# Designing an antibody against leucine-rich repeat-containing protein 7

The target is a stretch of leucine-rich repeat-containing protein 7. Its site combines a polar face around aspartate, tyrosine and arginine side chains with a largely hydrophobic patch spanning a strand, loops and a short helix.

Target sequence: MSSKRSLLVRLVPCRCLRGEEETVTSLDYSHCSLEQVPKEIFSFEKTLEELYLDANQIEELPKQLFNCQLLHRLSLPDNDLSVLPPAIANLVNLRGFDVA

Starting antibody Fv, with VH and VL chains: VH: EVQLEESGPELVKPGASVKISCKASGYTFTSYLMNWLRQKPGQGLEWIGWVYGSFPIYNEKFKDKATLTADTSSSIVYMHLSSLTSDDNAVYFCTRGSSHKDGEYWGEGTLLTVSS VL: DILMTQTPLSLPVSLGDQASISCRSSQSLLTGSGYSDLEWYLQKPGQSPTLLIYKASNRLSGVPDRFSGSGSGTDFTLKISRVEAEDLGVYYCFQSYEFPYTFGAGTKLEVK

Backbone model:
Amino acid sequence: MSSKRSLLVRLVPCRCLRGEEETVTSLDYSHCSLEQVPKEIFSFEKTLEELYLDANQIEELPKQLFNCQLLHRLSLPDNDLSVLPPAIANLVNLRGFDVA
Amino acid sequence: EVQLEESGPELVKPGASVKISCKASGYTFTSYLMNWLRQKPGQGLEWIGWVYGSFPIYNEKFKDKATLTADTSSSIVYMHLSSLTSDDNAVYFCTRGSSHKDGEYWGEGTLLTVSS
Amino acid sequence: DILMTQTPLSLPVSLGDQASISCRSSQSLLTGSGYSDLEWYLQKPGQSPTLLIYKASNRLSGVPDRFSGSGSGTDFTLKISRVEAEDLGVYYCFQSYEFPYTFGAGTKLEVK
Repeated sequence: MSSKRSLLVRLVPCRCLRGEEETVTSLDYSHCSLEQVPKEIFSFEKTLEELYLDANQIEELPKQLFNCQLLHRLSLPDNDLSVLPPAIANLVNLRGFDVA
Repeated sequence: EVQLEESGPELVKPGASVKISCKASGYTFTSYLMNWLRQKPGQGLEWIGWVYGSFPIYNEKFKDKATLTADTSSSIVYMHLSSLTSDDNAVYFCTRGSSHKDGEYWGEGTLLTVSS
Repeated sequence: DILMTQTPLSLPVSLGDQASISCRSSQSLLTGSGYSDLEWYLQKPGQSPTLLIYKASNRLSGVPDRFSGSGSGTDFTLKISRVEAEDLGVYYCFQSYEFPYTFGAGTKLEVK
């Protein structure tokens, strides 16, 4: 499993500084007043294993999120979601999921 | 006020199936997970799975035993249990998924008795 | 599956005593966000379980401050600073870190 090396995201608050990390496996955007899933995470679709989006105002999940096939933890409590796209079935490694 | 109303107790014969319901009120149904658990007599708790809207996730142990569905227009979650044996004797609980600020709510439980 | 081991299984106390309940997981529950996916529940006789503590240490609104949770990773503790009669029942730890979600076997808090 590719979690041998977990790289911390370089944070300017609520932003990922792409290009300074060799491998990004975990991203935490909790409490970032987001209305949408940040598009920069899709640059990590081949390596991302954990995504935390707790406590934002996200209303829908983009289909590109479900191309992150290594994703095994997805946290979305305290958002404005009411439906999951059918593409969530693509997350075959999903082992932890929270939504509210 | 959030309420989870489970269907009443069930007495069934071995080999039968049963469908247990959990009617939710007092909140936006599609915004929360609904979990199902069981508790065998004198024992602890086991997680069966959850449903979010109409999308289910199962504990692998129960994948051939339980089927979780929802009627989102009426805010009812269903659990269908098949091929029942005395090993399925338990109280079955529905519970609204965790929300840190909104708390967690449990149904009163549905007693299932499988007897010959 | 993550095994949740509670000790003790039975904890007799006098009212007014401090009580301490341990929970150990077979794998770390520490998330990449720095919290642990560990909850504590109380089930009183004849009732459904009720949530007391989430993310190892956060009391749910309405839970008395005599309840406190601590620990991270694999070792967790629930403490009750002064046991009251309404606190009697079975306490469960629960992990929501990884499917299948699993409970400890329970700790029965009862009067000596």

Numbering is sequential along each chain, and residues marked VH or VL are the antibody's. All structures and outcomes here are model predictions, so experiments might tell a different story. Each variant is built on, and compared with, the best so far, called the working design.

## Contacts across both chains

What do VH S31R, VL S33Q and VL Y101L do together? The variant ranks far worse, with no reliable binding geometry. Originally, VH Ser31 grazes the target, VL Ser33 hydrogen-bonds to target Asp28, and VL Tyr101 to the backbone of target Phe97. Leucine cannot make that last bond, but no single replacement can be blamed.

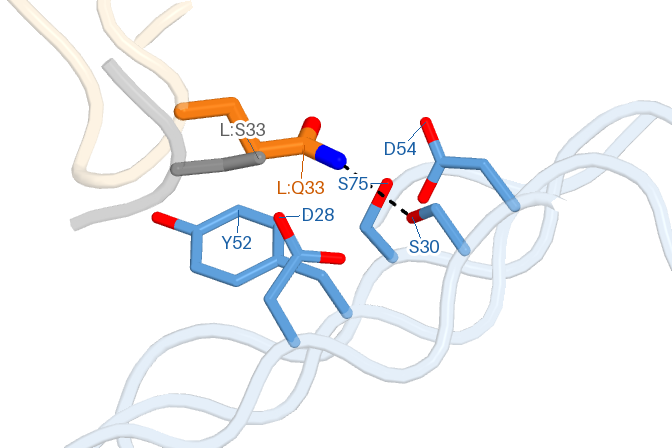
VL S33Q near target Asp28 and Tyr52, with the old side chain gray, the new one orange and target residues blue. Each close-up shows one of several predicted models, with close polar atoms joined by dashes; the description keeps to bonds found in a majority of the models.

How about VH T30N with VH W50M? This pair ranks better and enters the working design. VH Asn30 rests on target Ser82 as threonine did, while VH Met50 only brushes target Phe97, where tryptophan packed. Elsewhere, VH Leu33 reaches target Asp98 and VH His100 hydrogen-bonds to target Asp78, so the benefit may be indirect.

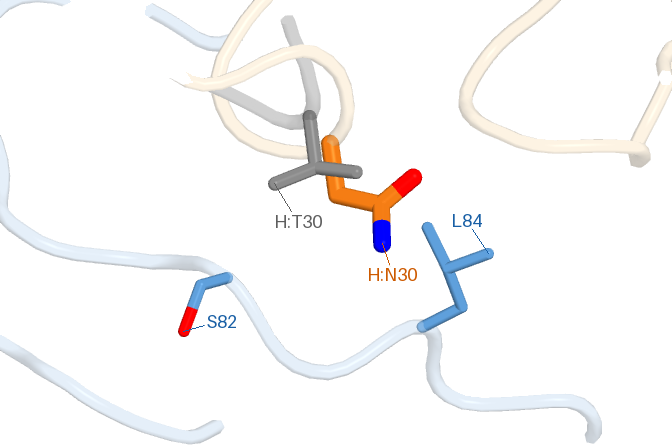
VH T30N beside target Ser82 and Leu84.

What happens with VH L33I and VL S33N? The design again ranks better, and both carry forward. VH Ile33 covers target Phe97, Asp98 and Val99 just as leucine did. VL Asn33 touches target Asp28 and Tyr52, where serine by now touched only Tyr52. The longer polar side chain may fit this face more fully, though its effect is not isolated.

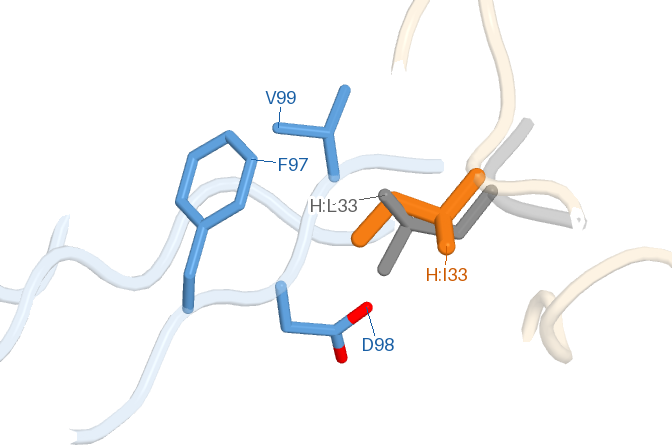
VH L33I against target Phe97, Asp98 and Val99.

## The VH loops and the hydrophobic patch

And VH S31G, I33L and Y52W? Together they rank better and become the working design. VH Trp52 keeps tyrosine's contacts with target Leu84, Ile88, Phe97 and Val99 and adds Leu61, Leu81 and Pro85, as suits a broad ring on a greasy surface.

Where serine bonded to target Leu81, VH Gly31 makes backbone hydrogen bonds with Leu81 and Ala100. The restored VH Leu33 pairs its backbone with target Val99. Glycine may let the loop settle closer, but the three replacements share the credit.

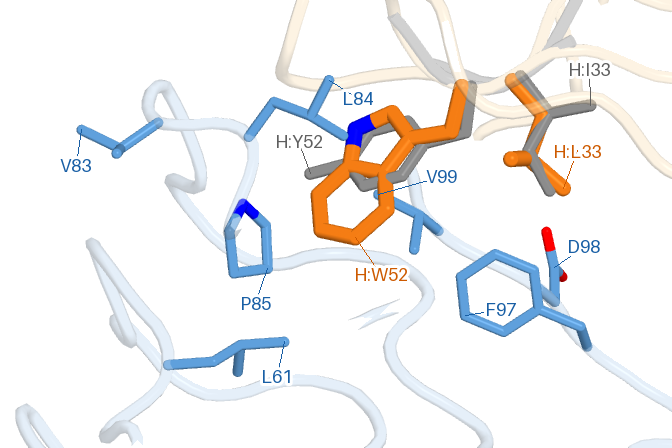
VH Y52W and I33L among target Leu61, Leu84, Pro85, Phe97 and Val99.

## The first VL loop and the polar face

Where do VL T31I and N33S leave the design? It ranks worse. VL Ile31 adds target Arg73 to threonine's contact with Tyr52, while VL Ser33 keeps target Asp28 but loses Tyr52. The extra hydrophobic contact apparently brings no net benefit in this pairing.

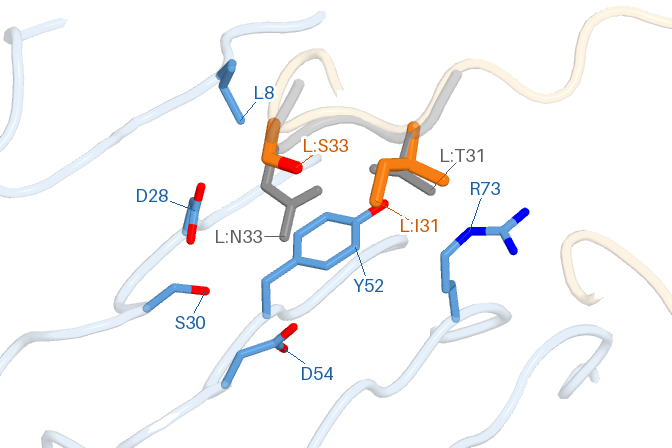
VL N33S and T31I near target Asp28, Tyr52 and Arg73.

What if VL S36N accompanies VL T31I and N33S? This also ranks worse. Neither serine nor asparagine at VL 36 holds a steady contact. VL Ser33 keeps target Tyr52 this time, so losing it cannot explain both results. VL Asp37 gains a salt bridge with target Arg73, while VH Gly31 loses its bond to target Leu81.

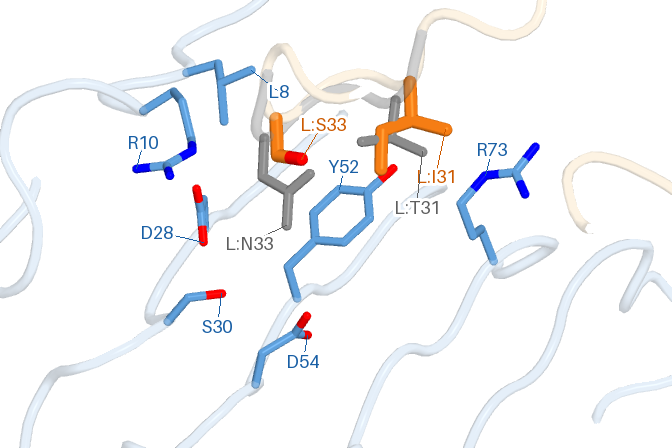
VL N33S and T31I by target Asp28, Tyr52 and Arg73.

## The rim of the hydrophobic patch

How do VH N30F and F55I fare? They rank far worse. VH Phe30 adds target Leu84 to its Ser82 contact, and VH Ile55 keeps target Ile88 but trades Ala89 for Leu84. Meanwhile, VH Thr28 leaves target Ser82, and VH Gly31 loses its bonds to target Leu81 and Ala100. The reshaped side chains may displace the first VH loop.

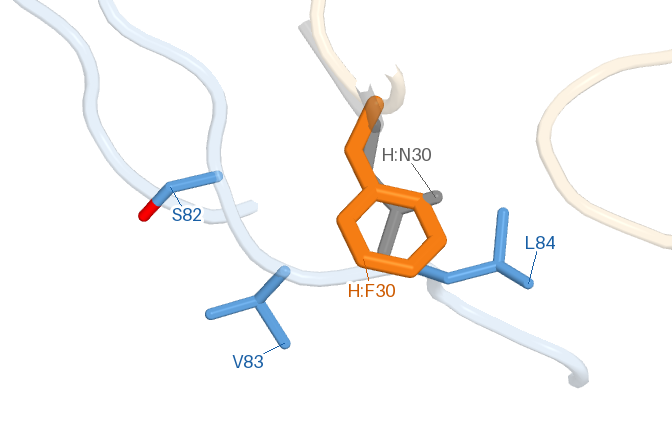
VH N30F beside target Ser82, Val83 and Leu84.

## The charged contacts

What comes of VL Y97T and E98D? The ranking stays about the same, as does the working design. VL Thr97 loses the ring's packing on target Arg73 but keeps the backbone hydrogen bond, and VL Asp98 preserves glutamate's salt bridge with target Arg95. VL Thr31 slips off target Tyr52. Charge and backbone bonding seem to matter more here than size.

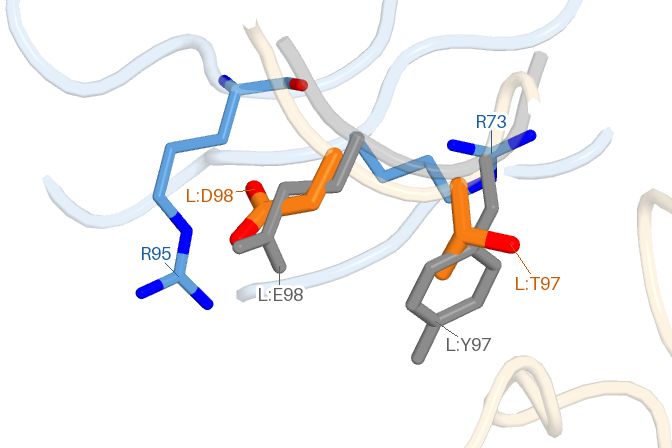
VL Y97T and E98D with target Arg73 and Arg95.

And VH K101R alongside VL T31I and N33S? The result ranks far worse, and the complex cannot be placed with confidence. VH Lys101 only skims target Asp78. The VL pair, which sits by target Tyr52, cost less on its own, suggesting that the bulkier arginine adds harm in this combination despite keeping the charge.

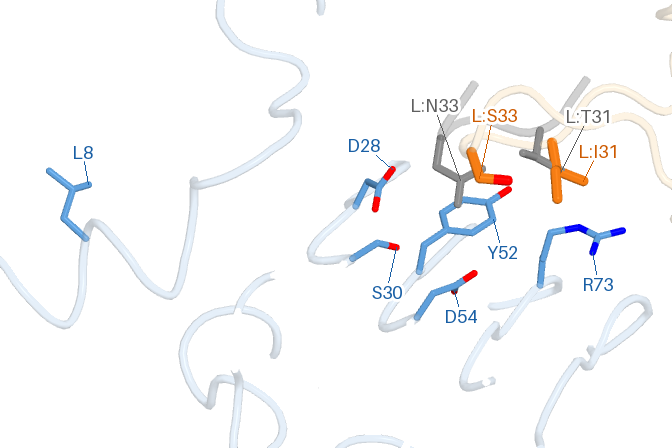
VL N33S and T31I with target Asp28, Tyr52 and Arg73.

What about VL T31I with D37K? The variant ranks about level and is not kept. VL Ile31 again touches target Tyr52 and Arg73. VL Asp37 barely reaches target Arg73, whereas lysine forms a salt bridge with target Asp98. The reversed charge finds a partner without any net gain.

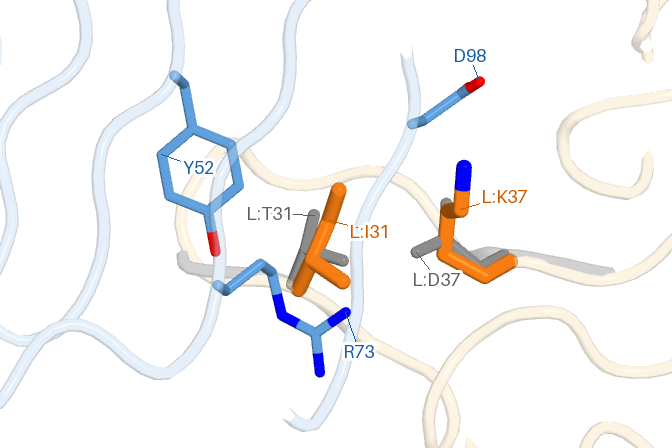
VL T31I and D37K near target Tyr52, Arg73 and Asp98.

How does the interface take VH Y32F and VL Y97H? It ranks worse. VH Phe32 still packs on target Ala100, and VL His97 adds a side-chain hydrogen bond to tyrosine's contacts with target Arg73. However, VH Gly31 loses its bond to target Ala100 and VL Glu98 its salt bridge with target Arg95, which may outweigh the gains.

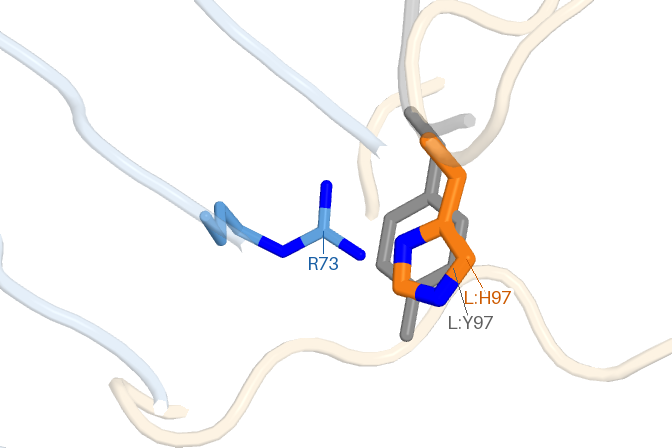
VL Y97H next to target Arg73.

## Glycines and aromatic rings in the loops

What follows from VH G53S and VL G32L? The ranking is far worse. VH Gly53 grazes target Leu84, while serine has no steady contact. VL Leu32 keeps glycine's backbone bond to target Tyr52, adds one to Arg10, and packs on those residues and Glu50. Yet VH Gly31 loses its bonds to target Leu81 and Ala100, so either added side chain may shift the antibody's seating.

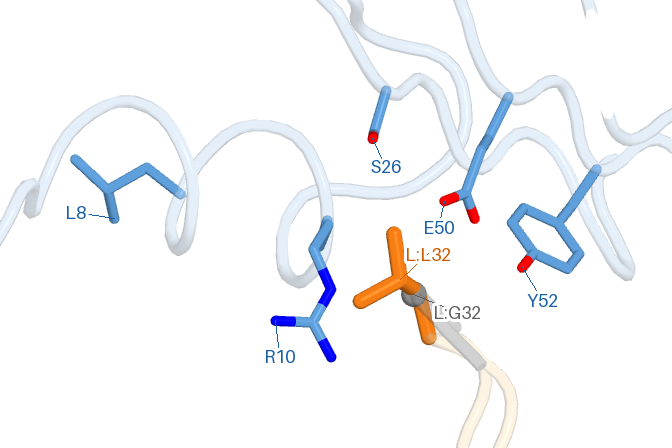
VL G32L near target Arg10, Glu50 and Tyr52.

And VH W52H with G53T? These too rank far worse. Tryptophan's wide footprint shrinks to histidine's contact with target Val83 and Leu84, and VH Thr53 finds no lasting partner. The backbone bonds from VH Gly31 and Leu33 disappear. A smaller, more polar ring probably covers this patch poorly, though threonine may contribute.

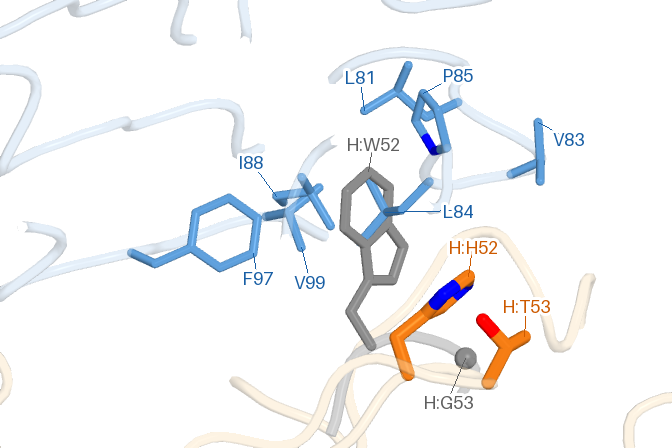
VH W52H and G53T facing target Leu81, Leu84, Ile88, Phe97 and Val99.

What do VH Y32W and VL Y97F bring? They rank far worse. VH Trp32 hardly meets target Ala100, where tyrosine packed, and VH Gly31 again loses its backbone bonds. VL Phe97 bonds to target Arg73 through its backbone but no longer packs on it. Threonine did likewise in a neutral variant, making tryptophan the likelier cause.

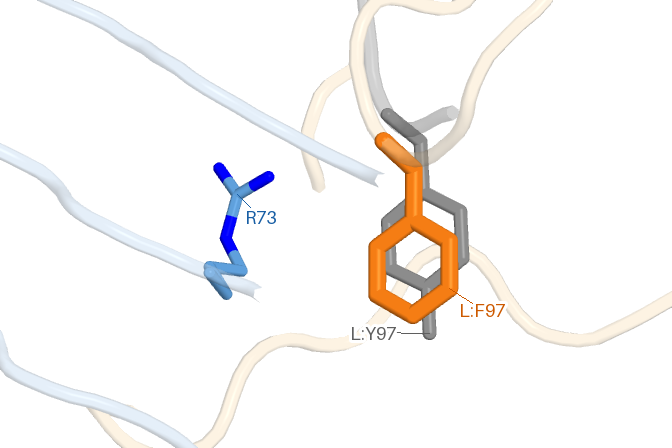
VL Y97F beside target Arg73.

## The first loop of each chain

Where do VL N33S, S36N and D37K land? They rank about even, and the working design stands. VL Ser33 hydrogen-bonds to target Asp28 and stays on Tyr52, VL Asn36 remains unengaged, and VL Lys37 again pairs with target Asp98. VL Tyr35 gains hydrogen bonds to target Asp54 and Ser75, perhaps offset by VH Gly31 losing its bond to target Leu81.

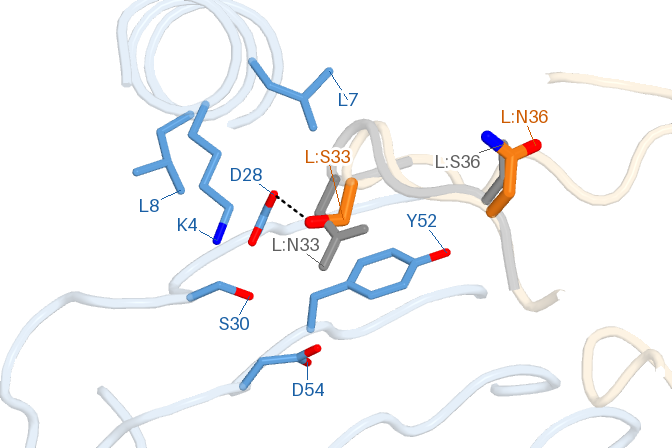
VL N33S and S36N near target Asp28, Tyr52 and Asp54.

What happens with VH L33D, VH F55G and VL Y35L? The variant ranks far worse and yields no dependable arrangement. Aspartate puts a negative charge where leucine packed on target Phe97, Asp98 and Val99, and glycine removes the ring lying on target Ile88 and Ala89. VL Tyr35 had no steady contact, so the VH replacements are the likelier causes.

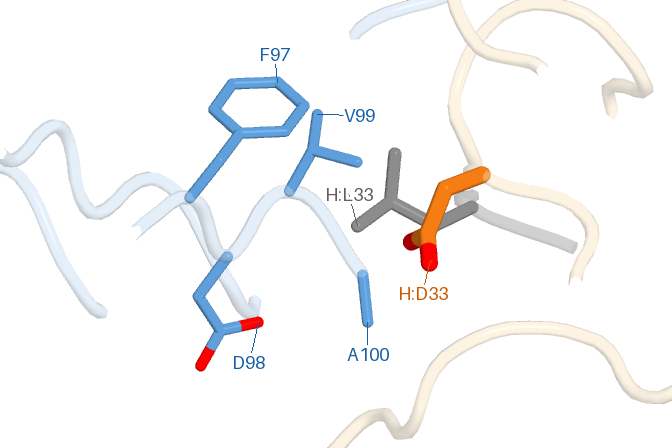
VH L33D by target Phe97, Asp98, Val99 and Ala100.

## What this target wants

The best design carries VH T30N, S31G, W50M and Y52W plus VL S33N. It ranks far better than the start, with a confidently predicted interface.

Final sequence: VH: EVQLEESGPELVKPGASVKISCKASGYTFNGYLMNWLRQKPGQGLEWIGMVWGSFPIYNEKFKDKATLTADTSSSIVYMHLSSLTSDDNAVYFCTRGSSHKDGEYWGEGTLLTVSS VL: DILMTQTPLSLPVSLGDQASISCRSSQSLLTGNGYSDLEWYLQKPGQSPTLLIYKASNRLSGVPDRFSGSGSGTDFTLKISRVEAEDLGVYYCFQSYEFPYTFGAGTKLEVK

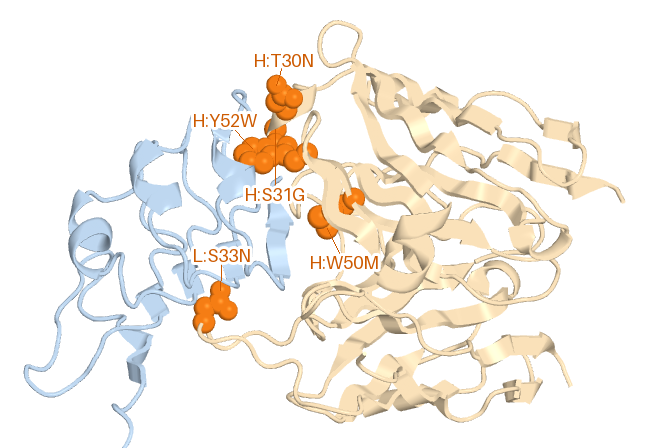
The whole final complex, with the target pale blue, the antibody pale orange and side chains that differ from the start as orange spheres.

The predictions favor a hydrophobic core: tryptophan at VH 52 across the patch around target Leu84 and Phe97, leucine or isoleucine at VH 33, and phenylalanine at VH 55. They also favor asparagine, glycine and tyrosine at VH 30 to 32, with the loop's backbone bonded to target Leu81, Val99 and Ala100. Every variant that loses the Ala100 bond ranks lower.

Around this core, the preferred design sets VH Ser99 and His100 on target Asp78, VL Asn33 by target Asp28 and Tyr52, and VL Lys55 against target Asp54. An acidic VL 98 pairs with target Arg95, while VL Phe99 and Tyr101 hydrogen-bond to the target's backbone.

The evidence comes from combined replacements, but it argues against bulk at VH 30 to 32, side chains at VH Gly53 or VL Gly32, and charged or much smaller residues in the core. New contacts at the edges seem worth little when the core's backbone bonds give way.